Biochemist: The starting design is a nanobody against a nucleoside transporter from Enterobacterales.

Target: MKEGIYTVVFESSQQSVGEGVVVINNGRVHGGDMAFTIRGIMKRPVMELEVHYYNRDIPSVLGMEEDYWLEMSYREAGEGRYVFSGHVKGHPERMLKACAVFLTPLLK

Nanobody: EVQLVESGGGLVQPGGSLTLSCAASGFTVSSYLMAWYRQAPGKKRELVAYILRLGFTGYMDSVKGRFTISRDNAKNSVYLQMNSLRAEDTAVYYCAKAGPGGYITPNDNYIYWGQGTLVTVSS

How does it sit?

Structural biologist: All structures and binding effects here are computed, not measured. With sequential rather than antibody numbering, CDR2 covers target strand residues T7, V9 and E11, and its R53 forms a salt bridge with target E19. CDR1's L33 lies over target V17, G18 and E19. In CDR3, I104 pairs its backbone with target V17, while Y103 reaches target D33 and F36. The framework holds target Q15.

Biochemist: What does mutating the nanobody with L33K/L52H do?

Structural biologist: It gives a predicted loss. Both leucines trade packing against target E19 for polar bonds to it, while binder Y50 loses target E11. Either mutation could be responsible.

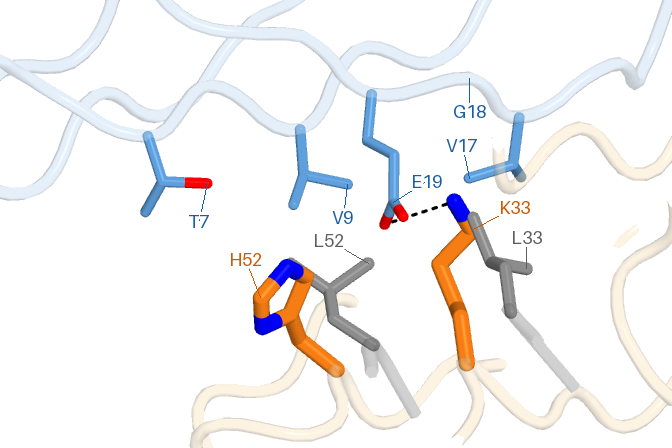
L33K/L52H near target V9, V17 and E19, with old side chains gray, new ones orange and target residues blue. Dashes in these pictures mark polar contacts in a single prediction; the text goes by what most predictions agree on, which may be fewer bonds.

Biochemist: And L54Q, in CDR2?

Structural biologist: Predicted affinity is about the same. A hydrogen bond to target T7 replaces packing against it, apparently an even exchange.

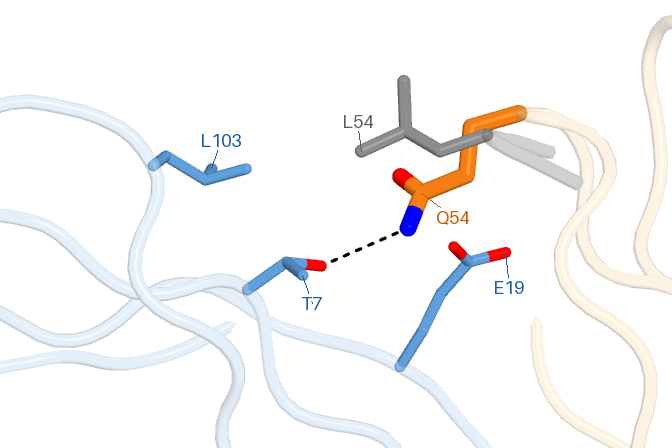
L54Q beside target T7 and L103.

Biochemist: What about L52F/Y103R/P106G?

Structural biologist: It scores level with the baseline. F52 adds contact with target V17, R103 turns a hydrogen bond to target D33 into a salt bridge, and G106 gives up proline's contact with target Q15. Gains and losses may cancel.

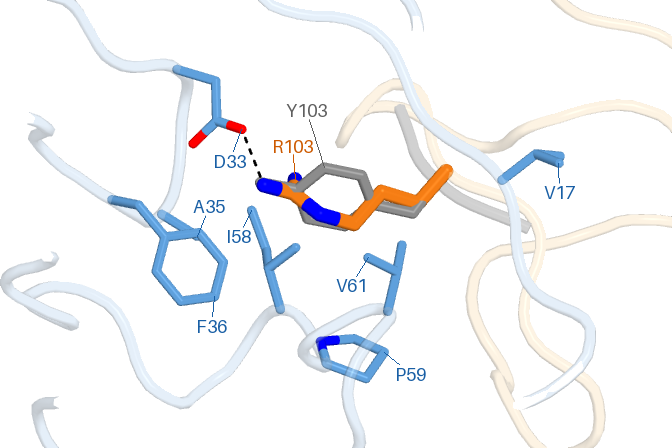
Y103R among target D33, F36 and I58.

Biochemist: And L52D/Y103R/I104V?

Structural biologist: Again, no real change is predicted. R103 pairs with target D33, and V104 preserves the backbone bond to target V17. D52, however, puts a negative charge beside target E19, possibly offsetting a benefit elsewhere.

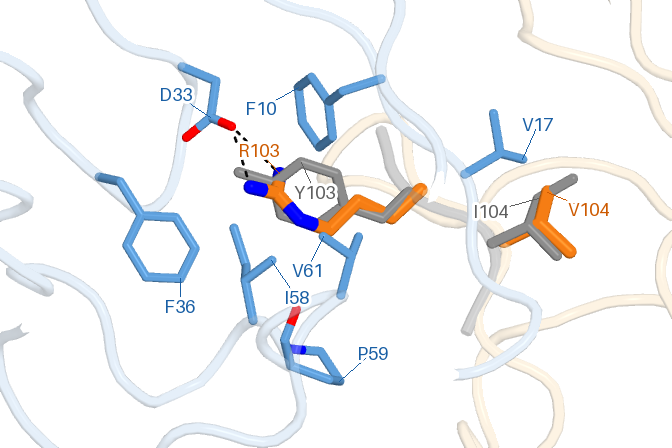
Y103R/I104V with target V17, D33 and P59.

Biochemist: How does L33R/T105L/Y110V fare?

Structural biologist: It is a large predicted loss. The original residues touch the target's V17 strand, V61 and P59, but this design cannot be placed reliably, so no new contacts can explain it.

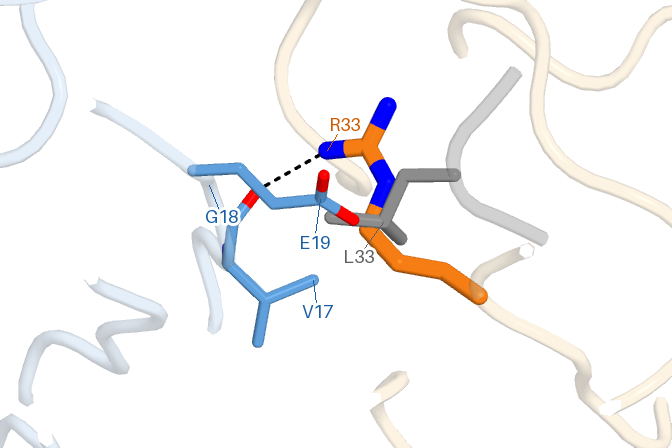
L33R near target V17, G18 and E19.

Biochemist: What of L33T/G101W/I104F?

Structural biologist: It is expected to hurt badly. W101 gains packing against target M34 and I58, and F104 keeps target V17, but T33 exchanges leucine's broad strand contact for a hydrogen bond to target E19. Lost packing or added CDR3 bulk could be the cause.

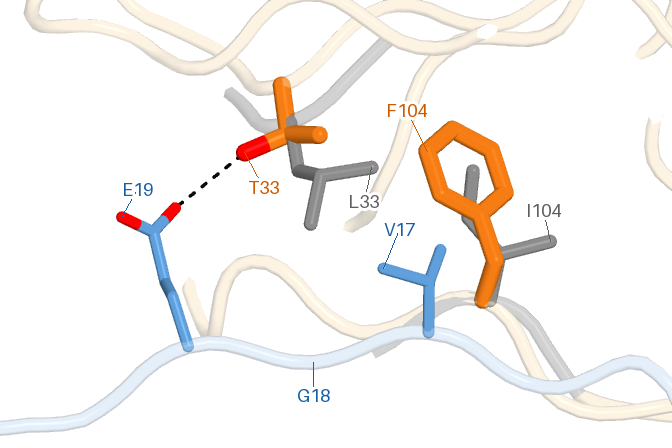
L33T/I104F beside target V17, G18 and E19.

Biochemist: And P100V/I104F?

Structural biologist: Predicted affinity is lower. Neither proline nor valine at 100 holds the target steadily. F104 adds a backbone hydrogen bond to target S16, yet binder L33 slips off target G18 and E19. The larger ring or the missing proline may shift the loop.

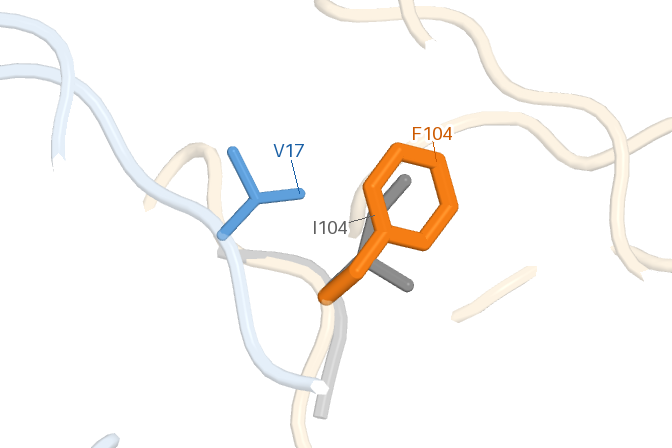
I104F against target V17.

Biochemist: What does Y103R do alone?

Structural biologist: It brings a predicted gain and becomes the baseline. Arginine keeps contact with target F36 and V61 and replaces tyrosine's hydrogen bond to target D33 with a salt bridge. A long chain with a positive tip seems suited to an acid among hydrophobic residues. Its earlier companion mutations probably masked the benefit.

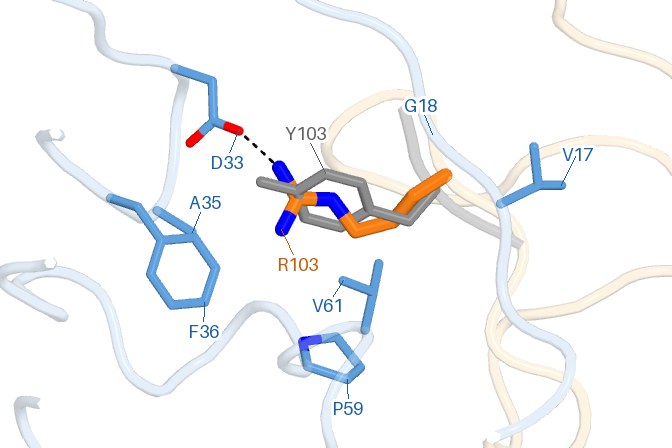
Y103R with target D33, F36 and V61.

Biochemist: Suppose G58R is added in CDR2.

Structural biologist: That is predicted to diminish binding. Glycine makes no steady contact, whereas arginine lands near target R81, where like charges presumably repel. Binder L47 and Y50 also lose some packing.

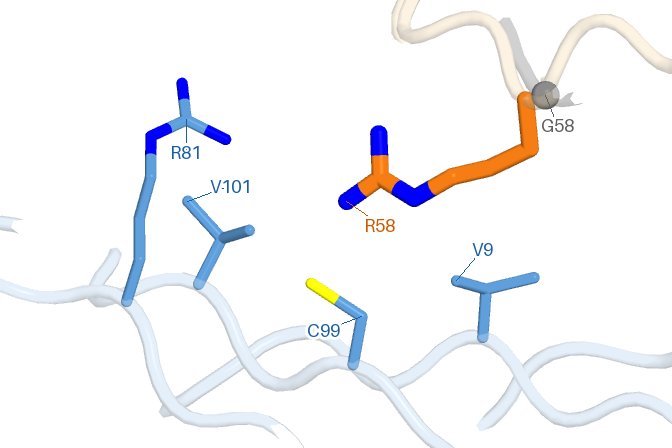
G58R near target V9, R81 and C99.

Biochemist: And G101W/G102R, in CDR3?

Structural biologist: The design is inferior by the score. Where the glycines only graze the target, W101 meets target I58 and R102 bonds backbone to backbone with target E19. But binder R103 loses target F36 and I58, suggesting that the bulk displaces it.

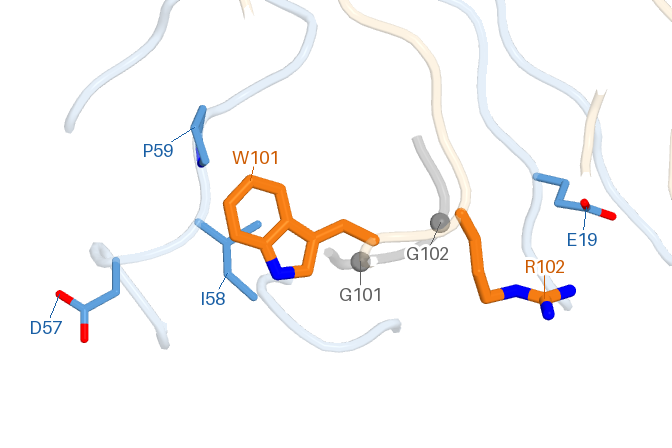
G101W/G102R near target E19 and I58.

Biochemist: What happens with L52N/G58R?

Structural biologist: The pair is predicted to boost binding and joins the baseline. N52 still touches target V9 and now hydrogen-bonds to target E19. R58 lies against target V9 and C99 and forms a salt bridge with target E11. Since G58R alone scores lower, asparagine seems to help, perhaps partly by letting arginine reach an acidic partner.

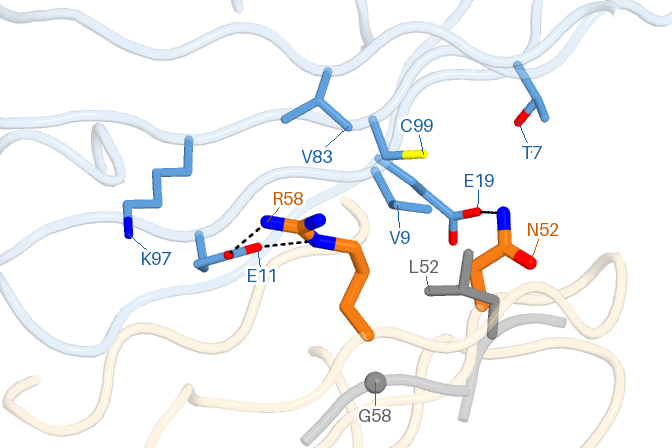
L52N/G58R with target V9, E11, E19 and C99.

Biochemist: How about L54H/F56L/T105V?

Structural biologist: Predicted affinity is higher, and all three carry forward. H54 retains packing with target T7 and L103 and adds a hydrogen bond to that threonine. L56 keeps target V101 while shifting from target T7 to V9 and C99, a nonpolar patch suited to leucine. V105 extends from target P59 to V61. No single mutation can take the credit.

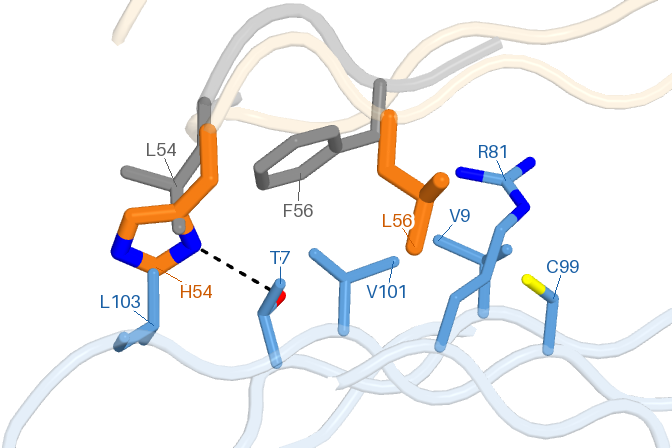
L54H/F56L among target T7, V9, C99 and V101.

Biochemist: What does N52F do on this baseline?

Structural biologist: It causes a large predicted loss. Phenylalanine still touches target V9 and E19 but cannot make asparagine's hydrogen bonds to target T7 and E19. Binder L33 also loses its hold on that glutamate.

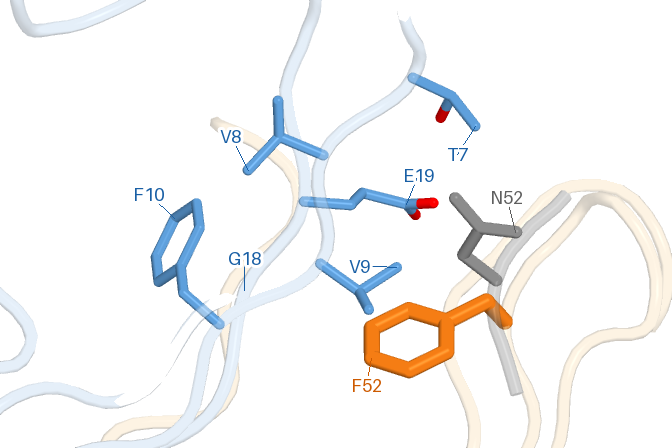
N52F beside target T7, V9 and E19.

Biochemist: And R53Y/L56H/G101A?

Structural biologist: That design is far inferior by the score. Y53 forfeits the salt bridge to target E19, and H56 leaves target V101 while gaining a hydrogen bond to target R81. A101 rests against target I58. The lost charge pair and nonpolar contact are plausible causes, though neither is isolated.

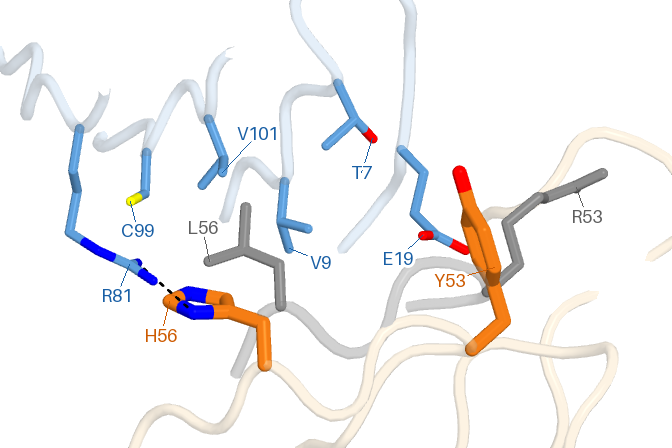
R53Y/L56H with target E19, R81 and V101.

Biochemist: What about R58F?

Structural biologist: It is expected to hurt. The ring contacts target E11 and K97, but the salt bridge to that glutamate disappears, as does binder Y50's hydrogen bond to it. Packing apparently cannot replace charge pairing here.

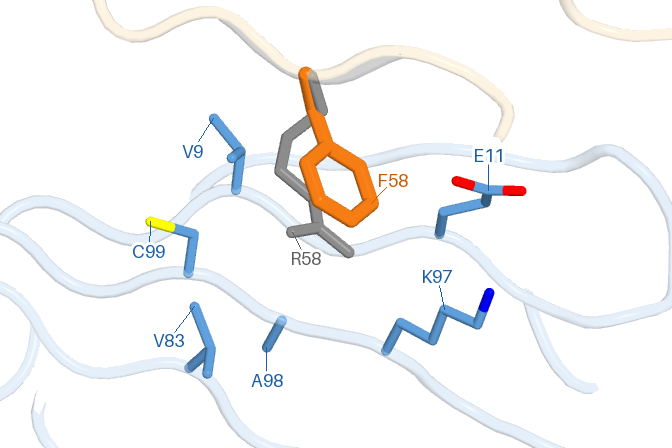
R58F near target V9, E11 and K97.

Biochemist: And N52L, restoring the original residue?

Structural biologist: Predicted affinity is much lower. Leucine keeps the packing but loses the hydrogen bonds to target T7 and E19, and binder R58 again approaches target R81. This supports the idea that R58 depends on N52.

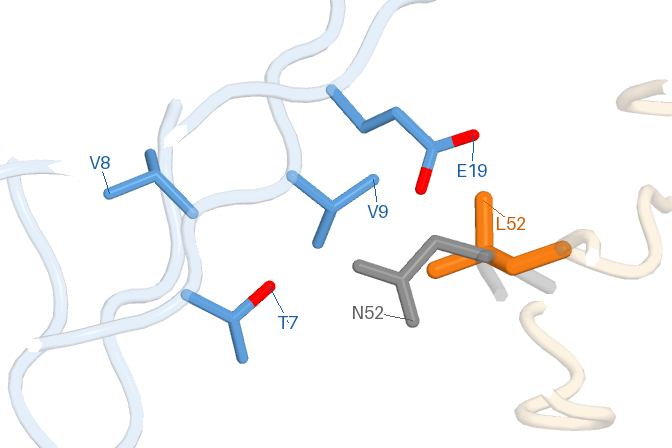
N52L beside target T7, V9 and E19.

Biochemist: What does L33Y do?

Structural biologist: It is predicted to diminish binding sharply. Leucine fits against target V17, G18 and E19, whereas the tyrosine design has no dependable placement. The ring may be too large, but there are no contacts to confirm that.

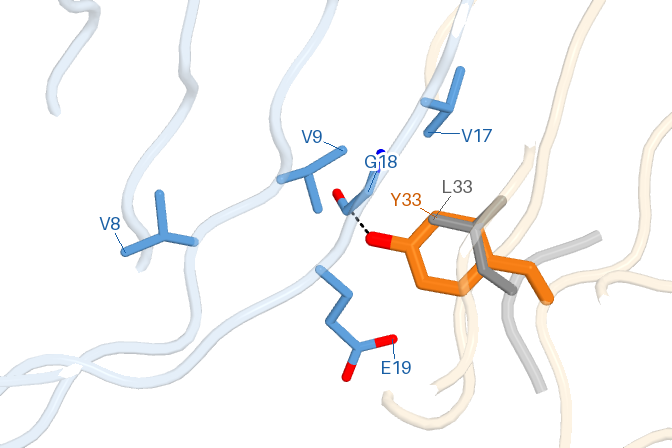
L33Y near target V17, G18 and E19.

Biochemist: Which design is best overall?

Structural biologist: The one carrying L52N/L54H/F56L/G58R/Y103R/T105V, with a confidently modelled interface and a large predicted gain over the start.

Its sequence: EVQLVESGGGLVQPGGSLTLSCAASGFTVSSYLMAWYRQAPGKKRELVAYINRHGLTRYMDSVKGRFTISRDNAKNSVYLQMNSLRAEDTAVYYCAKAGPGGRIVPNDNYIYWGQGTLVTVSS

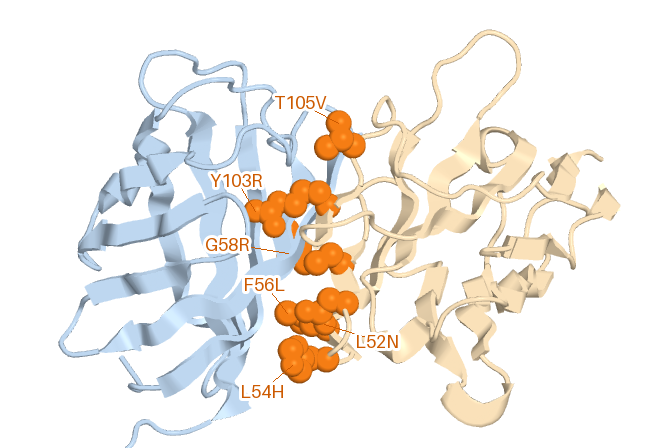
The final complex, with the target pale blue, the binder pale orange and side chains that differ from the start as orange spheres.

Biochemist: So what does this target want from a binder?

Structural biologist: The predictions favor partners for its acidic residues, surrounded by compact nonpolar packing. Binder R103 pairs with target D33, binder R53 with target E19, and binder R58 with target E11, the last favored alongside N52. Binder position 52 does best with a small, neutral side chain that hydrogen-bonds to target T7 and E19.

The favored binder also keeps L33 against the target's V17 strand, I104's backbone paired with that strand, Y50 over target V9 and E11, and framework Y37 and L47 at target Q15. Its H54, L56 and V105 are supported as a group.

The predictions argue against hydrophobic residues at binder position 52, giving up the salt bridges, or placing positive charge beside target R81. Every design that replaces binder L33, enlarges G101 or puts phenylalanine at 104 also scores lower, although only L33Y among them is an isolated mutation.